# A nanobody against a HicB-like antitoxin

The starting nanobody covered a surface of strands and loops, where glutamates lay beside exposed hydrophobic side chains, on a bacterial HicB-like antitoxin domain-containing protein. All structures and outcomes here were computed by modelling, not measured in an assay.

Target sequence: MKHYYALFKKTDEAVEVEFPDLQGCLTFGNDWEEALENAEDALAAWLANAEPEFIKEPSKHRDLEHLSSGELVPILVDENIMTSYRKLKRFNVIFPAEVLKQIDKFRKKKGLKRSTFLQKAAEEYLQQHDAGT

Starting nanobody: QVQLQESGGGLVQAGGSLRLSCAASAATISNYVMGWYRQAPGKERAAAAAAGSGGATWAADSVKGRFTISRDNAKNTVYLQMNSLKPEDTAVYYCAARPYLTFDWDYWGQGTQVTVSS

Structure prediction before any mutation:
Amino acid sequence: MKHYYALFKKTDEAVEVEFPDLQGCLTFGNDWEEALENAEDALAAWLANAEPEFIKEPSKHRDLEHLSSGELVPILVDENIMTSYRKLKRFNVIFPAEVLKQIDKFRKKKGLKRSTFLQKAAEEYLQQHDAGT
Amino acid sequence: QVQLQESGGGLVQAGGSLRLSCAASAATISNYVMGWYRQAPGKERAAAAAAGSGGATWAADSVKGRFTISRDNAKNTVYLQMNSLKPEDTAVYYCAARPYLTFDWDYWGQGTQVTVSS
Repeated sequence: MKHYYALFKKTDEAVEVEFPDLQGCLTFGNDWEEALENAEDALAAWLANAEPEFIKEPSKHRDLEHLSSGELVPILVDENIMTSYRKLKRFNVIFPAEVLKQIDKFRKKKGLKRSTFLQKAAEEYLQQHDAGT
Repeated sequence: QVQLQESGGGLVQAGGSLRLSCAASAATISNYVMGWYRQAPGKERAAAAAAGSGGATWAADSVKGRFTISRDNAKNTVYLQMNSLKPEDTAVYYCAARPYLTFDWDYWGQGTQVTVSS
């Protein structure tokens, strides 16, 4: 299975994640679990949108050990997530924290990623309010 | 050598809103992780929010849902939208920048005072 190492840095309130091999591939989490989930998603999205000839091969752990500012964590390339991104656009959203907490509680019980939950909810809303263009 | 200048601070009543701006010069912010830190009287400087160039953002638990960081790479500017302000948000707010992979915040603005009255 193919993987890229990401550098994880735990701060007082966050986990920061950056991929040394992939320029601009980074994310954050409030804790390790969220950071790991976000790292897998960010990696797949970056690879899906990159020009193939500019994708660097993954470095080995030994070649990255000089990066002493955080923990090196192997992140698997998920082909299913990559395929979903090749038909979609990435964008940022802002949610009220209370609503986001409710979303995370529900989706984790159902085994859904945050993006999958949001996509399903948006599709249902559009179906109910579909207006001709 | 990115240079940072904050603006938009001031006095505001509890429950109010304020938007801070951080204008960058001498380098583009597209090569940096950008952040907002704050230092309340008698306290150590603490992170409030951060944003990567690709759109990923983070906010500290104490301000989550109330503060939103954003960046406009075309204007070379970073913003902090602060809503539902509380007296404990009173602090000097600093814009900061770091290169990727270092996690060391090497570049700082001079700070802007935010005072929230009850």

Numbering is sequential along each chain, not by an antibody scheme. Mutations were always in the nanobody, and each design was compared with the parent sequence, the best one so far.

## 1. A56S and L101S

A56S with L101S underperformed badly in silico. In the parent, CDR2's A56 had rested on target F28, while CDR3's L101 had packed against target E18 and P20 and made backbone hydrogen bonds to E18 and S69. Serine made both sites polar, and no reliable pose emerged to show which mattered.

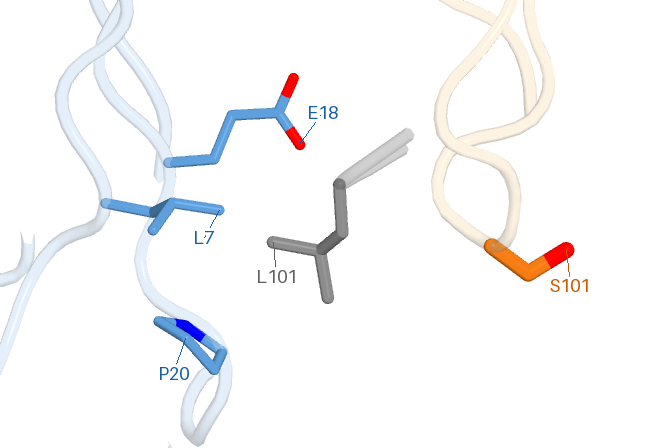
L101S overlaid on the parent's pose near target L7, E18 and P20, with the old side chain gray, the new one orange and target residues blue. Only one of the repeated predictions is pictured each time, with dashes for its possible hydrogen bonds; the text follows the consensus of the predictions, so the two can differ.

## 2. W58F, L101D and D106N

Together, W58F, L101D and D106N fell far below the parent in silico. CDR2's W58 had covered target E13, A14 and F28, whereas CDR3's D106 had no stable contact. Aspartate at 101 may have been repelled by target E18, but the complex could not be modelled with confidence.

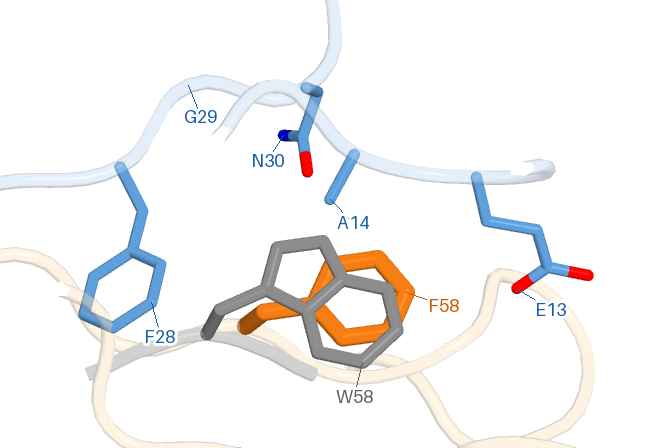
W58F overlaid on the parent's pose near target E13, A14 and F28.

## 3. A50L

A50L outperformed the parent in silico. This CDR2 position kept its contact with target F28 and now reached E16 too, so the larger hydrophobic side chain probably filled spare room. The design became the parent sequence.

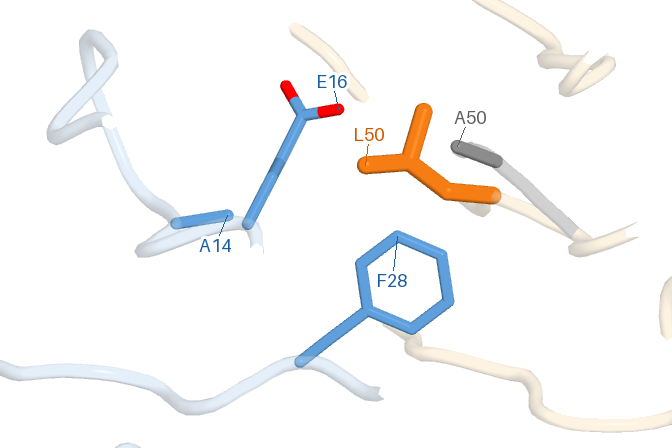
A50L with target A14, E16 and F28.

## 4. S53T and Y100S

S53T with Y100S performed on a par with the parent in silico. CDR2 position 53 only grazed target G24 and L26, before and after. In CDR3, Y100 had lain against target E18 and L26, while serine merely brushed E18. Nanobody V33 also lost target F28. The lost packing apparently cost little, and the parent stayed.

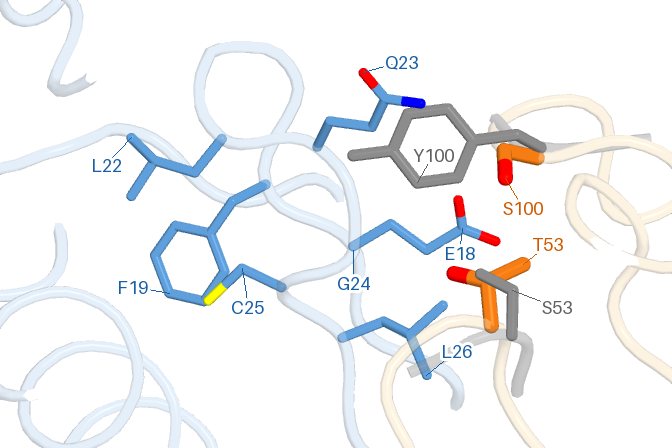
Y100S and S53T with target E18, G24 and L26.

## 5. A56F and W58V

With A56F and W58V, the design outperformed its parent in silico. The pose shifted: position 56 left target L26 and F28 for C25 and the helix residues A42, A45 and W46, a hydrophobic patch suited to an aromatic ring. V58 settled on target L26, T27 and F28, giving up tryptophan's contacts with E13 and A14 and its hydrogen bond to N30.

Framework Y37 gained packing on target E13 and a hydrogen bond to E16, though other nanobody contacts were traded or lost. The smaller valine may have let the phenylalanine reach the helix. Both were carried forward.

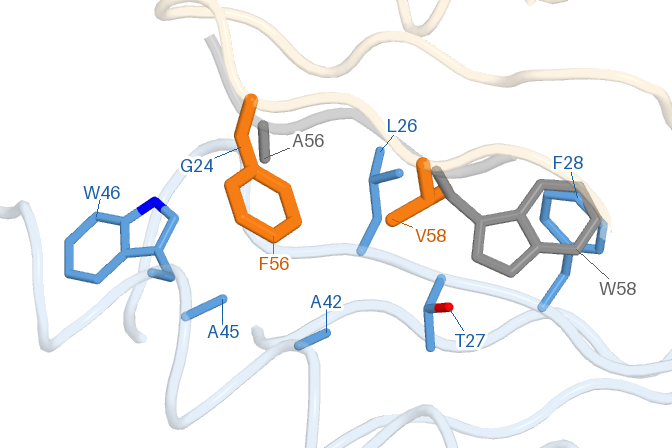
W58V and A56F, with the old nanobody overlaid on the new pose, near target L26, F28, A42 and W46.

## 6. S53Q, Y100F and F103V

The combination of S53Q, Y100F and F103V underperformed in silico. Q53 touched target Q23 without serine's hydrogen bond, and F100 added target P20 and Q23 to its E18 contact. In CDR3, F103 had spanned target L7, K9, E16, V17, E18 and S69, but valine reached only K9 and S69. Framework R45 also lost its salt bridge to target E13. These losses plausibly outweighed the gains.

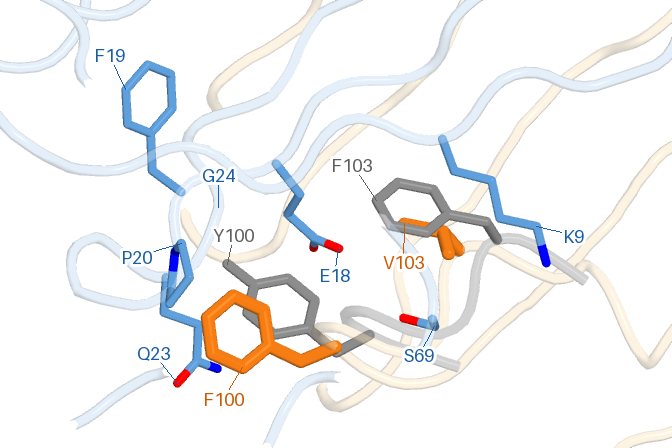
F103V and Y100F with target K9, E18, P20 and S69.

## 7. T28S

T28S made no appreciable difference in silico. Neither side chain at this CDR1 position held a lasting contact with the target, and the parent was retained.

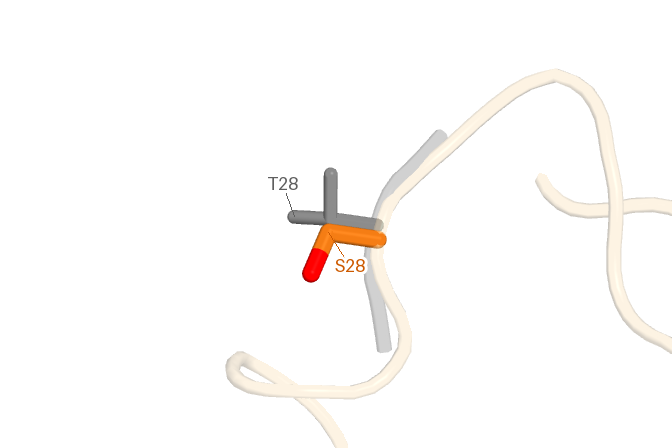
T28S, with no target residue close enough to draw.

## 8. F56Q

F56Q underperformed by a wide margin in silico. Glutamine kept target W46 but lost C25, A42 and A45, and nanobody V58 came off target L26. A flexible polar amide was probably a poor substitute for a ring on this hydrophobic patch.

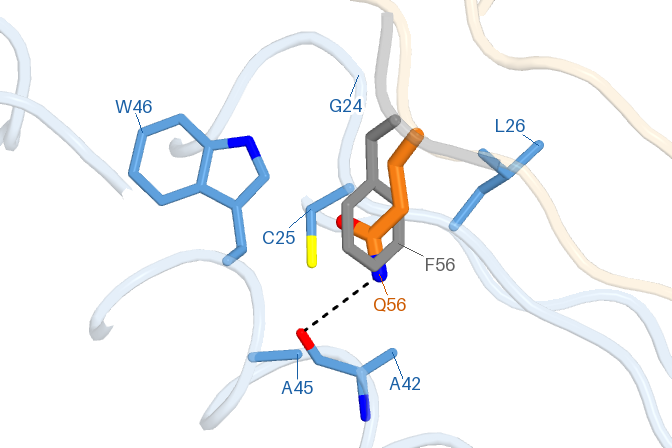
F56Q with target C25, A42, A45 and W46.

## 9. L101T

On its own, L101T underperformed severely in silico. Leucine had packed against target L7, E18 and P20, and with threonine no dependable pose was found. Although the parent's hydrogen bonds here came from the backbone, leucine's hydrophobic side chain may have been needed to seat the loop for them.

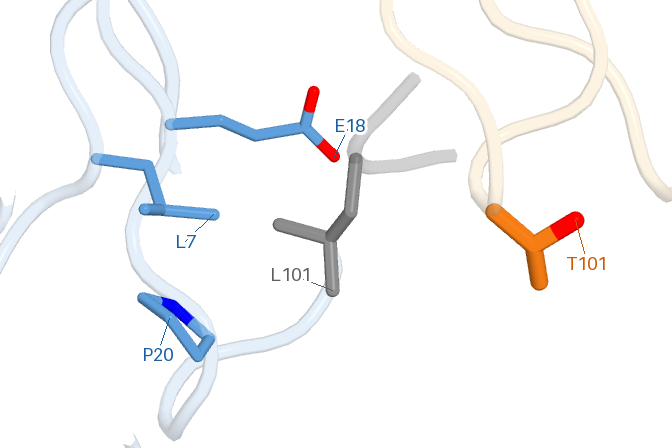
L101T overlaid on the parent's pose near target L7, E18 and P20.

## 10. Y100M and F103Y

Pairing Y100M with F103Y left the design far behind its parent in silico. The pose moved, and M100 lost target E18, only skimming Q23. Y103 kept target L7, K9 and E18 but lost E16, V17 and S69. Its added hydroxyl may have fitted poorly, though neither mutation was tested alone.

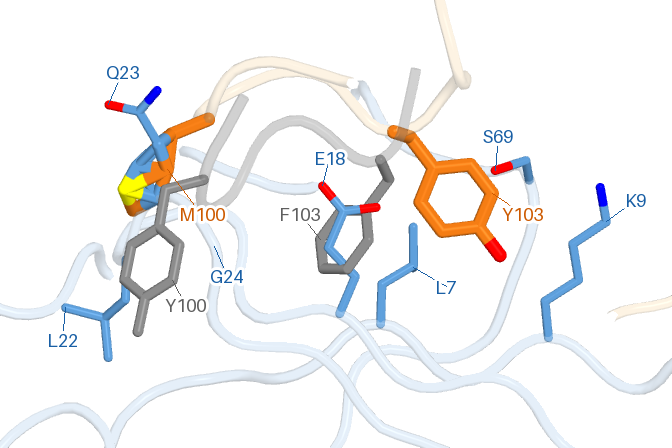
F103Y and Y100M, with the old nanobody overlaid on the new pose, near target L7, K9, E18 and Q23.

## 11. F56M, V58I and L101P

The design carrying F56M, V58I and L101P underperformed heavily in silico and had no trustworthy pose. Methionine removed the ring from the target helix, and isoleucine added bulk over target L26 to F28. Proline lacks a backbone NH and could have disrupted hydrogen bonding to target E18 or S69. Their separate effects remained unknown.

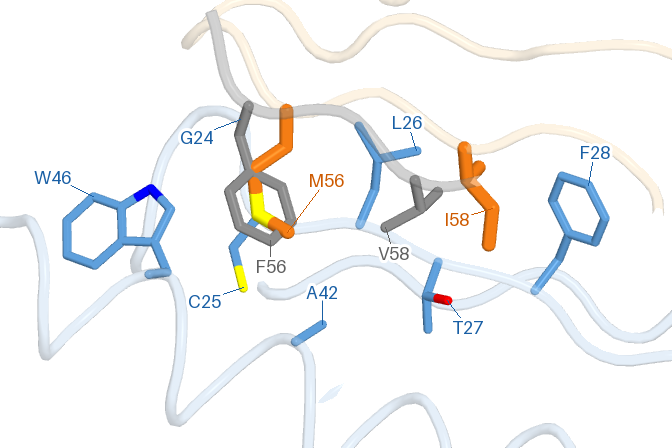
F56M and V58I with target L26, F28, A42 and W46.

## 12. T28S, S53T and Y100S

Combined, T28S, S53T and Y100S outperformed the parent in silico. S28 stayed clear of the target, and T53 preserved the hydrogen bond to target Q23. S100 replaced tyrosine's packing on target E18 with a hydrogen bond, a natural pairing of hydroxyl and carboxylate.

These mutations had been neutral in designs 4 and 7. The pose adopted in design 5 may have brought S100 within bonding reach, but no design isolated that effect. All three entered the parent sequence.

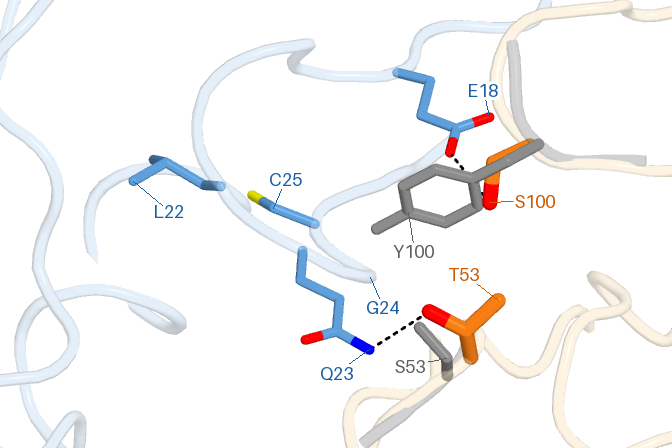
Y100S and S53T with target E18, Q23 and G24.

## 13. G52N

G52N sharply underperformed in silico. This CDR2 glycine had scarcely met target G24 and L26, whereas asparagine packed against both and hydrogen-bonded to the G24 backbone. However, nanobody T53 lost its bond to target Q23, and L101 lost target L7. Fitting a side chain here may have displaced more useful contacts.

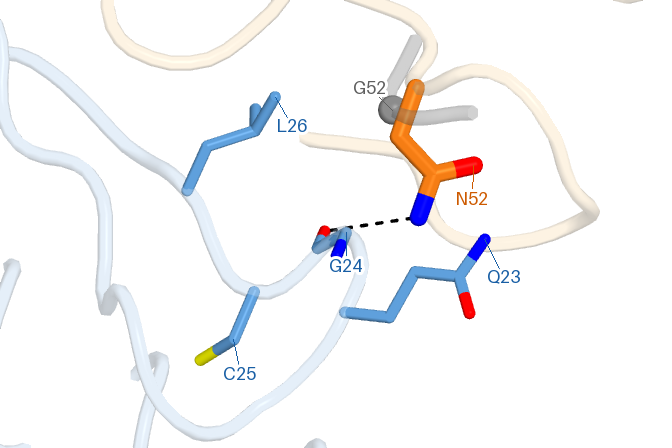
G52N with target Q23, G24 and L26.

## 14. G54Y and R98H

In silico, G54Y with R98H underperformed drastically, leaving the pose uncertain. CDR2's G54 had lain lightly against target G24, where tyrosine might clash. CDR3's R98 had formed salt bridges with target E16 and E18, which a shorter, mostly neutral histidine would be unlikely to maintain. Either could have been responsible.

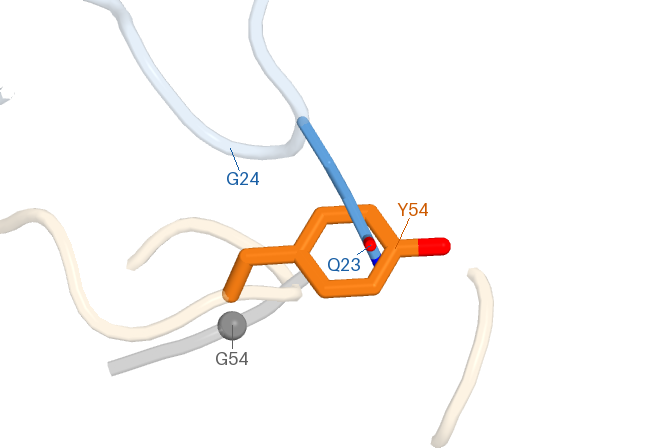
G54Y overlaid on the parent's pose near target Q23 and G24.

## 15. F56A

F56A underperformed in silico, though less steeply than F56Q had against its own parent. Alanine lost target A42 and A45 and only brushed G24 and W46. The nanobody's contacts from T53 to target Q23, V58 to L26 and F103 to V17 also disappeared, suggesting that the ring had steadied the wider interface.

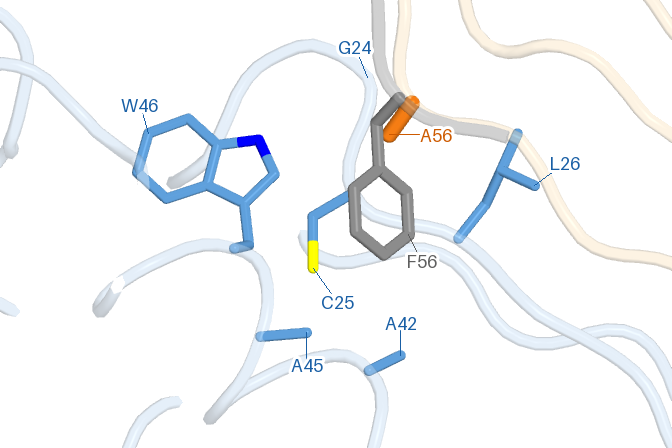
F56A with target G24, A42, A45 and W46.

## 16. F56D and S100T

F56D plus S100T greatly underperformed the parent in silico. Aspartate touched target G24 and hydrogen-bonded to W46, but abandoned A42 and A45. T100 lost serine's hydrogen bond to target E18, and T53 lost its bond to Q23. A charge on the hydrophobic patch was a likely cost, although S100T may have contributed.

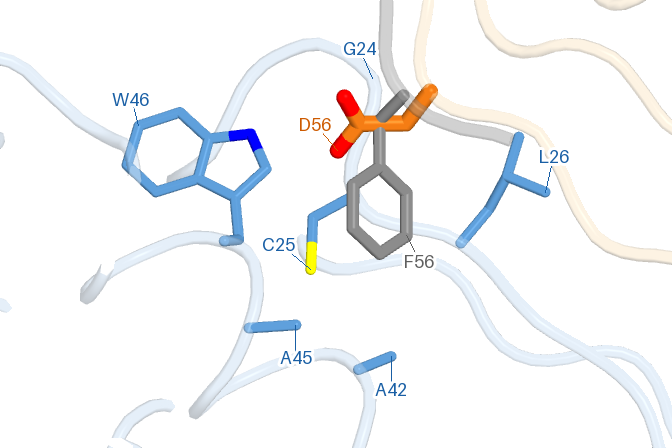
F56D with target G24, A42, A45 and W46.

## 17. V33M, L50E and L101R

V33M, L50E and L101R together underperformed substantially in silico, with no credible pose. CDR1's V33 had rested on target L26, L50 on target L26 and F28, and L101 on target L7, E18 and P20. Placing charges at two nonpolar contacts was probably unfavorable, but the individual effects could not be separated.

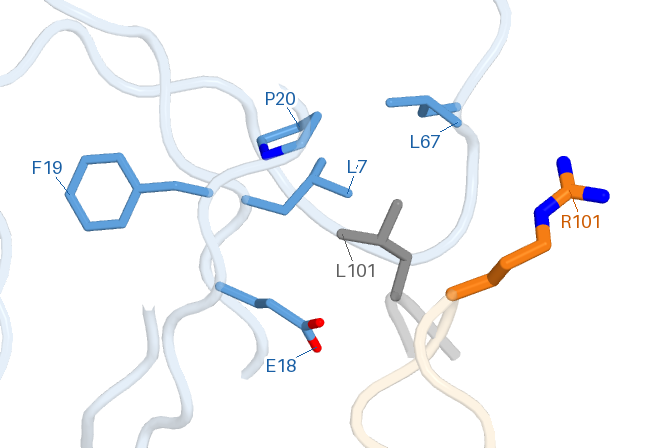
L101R overlaid on the parent's pose near target L7, E18 and P20.

## What this target wants from a binder

Design 12 was the best overall. Carrying T28S, A50L, S53T, A56F, W58V and Y100S, it far outperformed the starting nanobody in silico and had a confidently predicted interface.

Its sequence: QVQLQESGGGLVQAGGSLRLSCAASAASISNYVMGWYRQAPGKERAAAALAGTGGFTVAADSVKGRFTISRDNAKNTVYLQMNSLKPEDTAVYYCAARPSLTFDWDYWGQGTQVTVSS

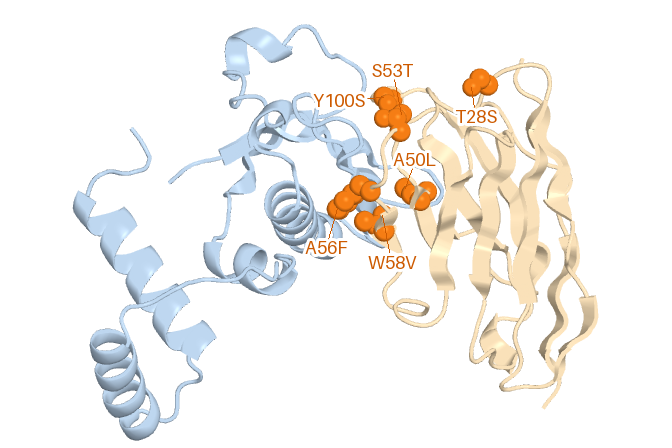
The final complex, with the target pale blue, the nanobody pale orange and side chains that differ from the start as orange spheres.

The predictions favored hydrophobic cover in three places: nanobody F56 on target A42, A45 and W46; nanobody V33, L50 and V58 over target L26 to F28; and nanobody L101 and F103 around target L7, V17 and P20. Single mutations supported L50, F56 and L101, while the case for V58 and F103 came from combined changes.

The target's polar residues were met by charged or hydrogen-bonding partners. Nanobody R98 paired with target E16 and E18, and R45 with E13. Nanobody Y37 and W105 hydrogen-bonded to target E16, while the small hydroxyl side chains S100 and T53 bonded to E18 and Q23, respectively.

The predictions argued against small or polar replacements for F56, and every design that replaced L101 fared far worse. They also favored leaving glycine at nanobody position 52, where new local contacts came with losses elsewhere.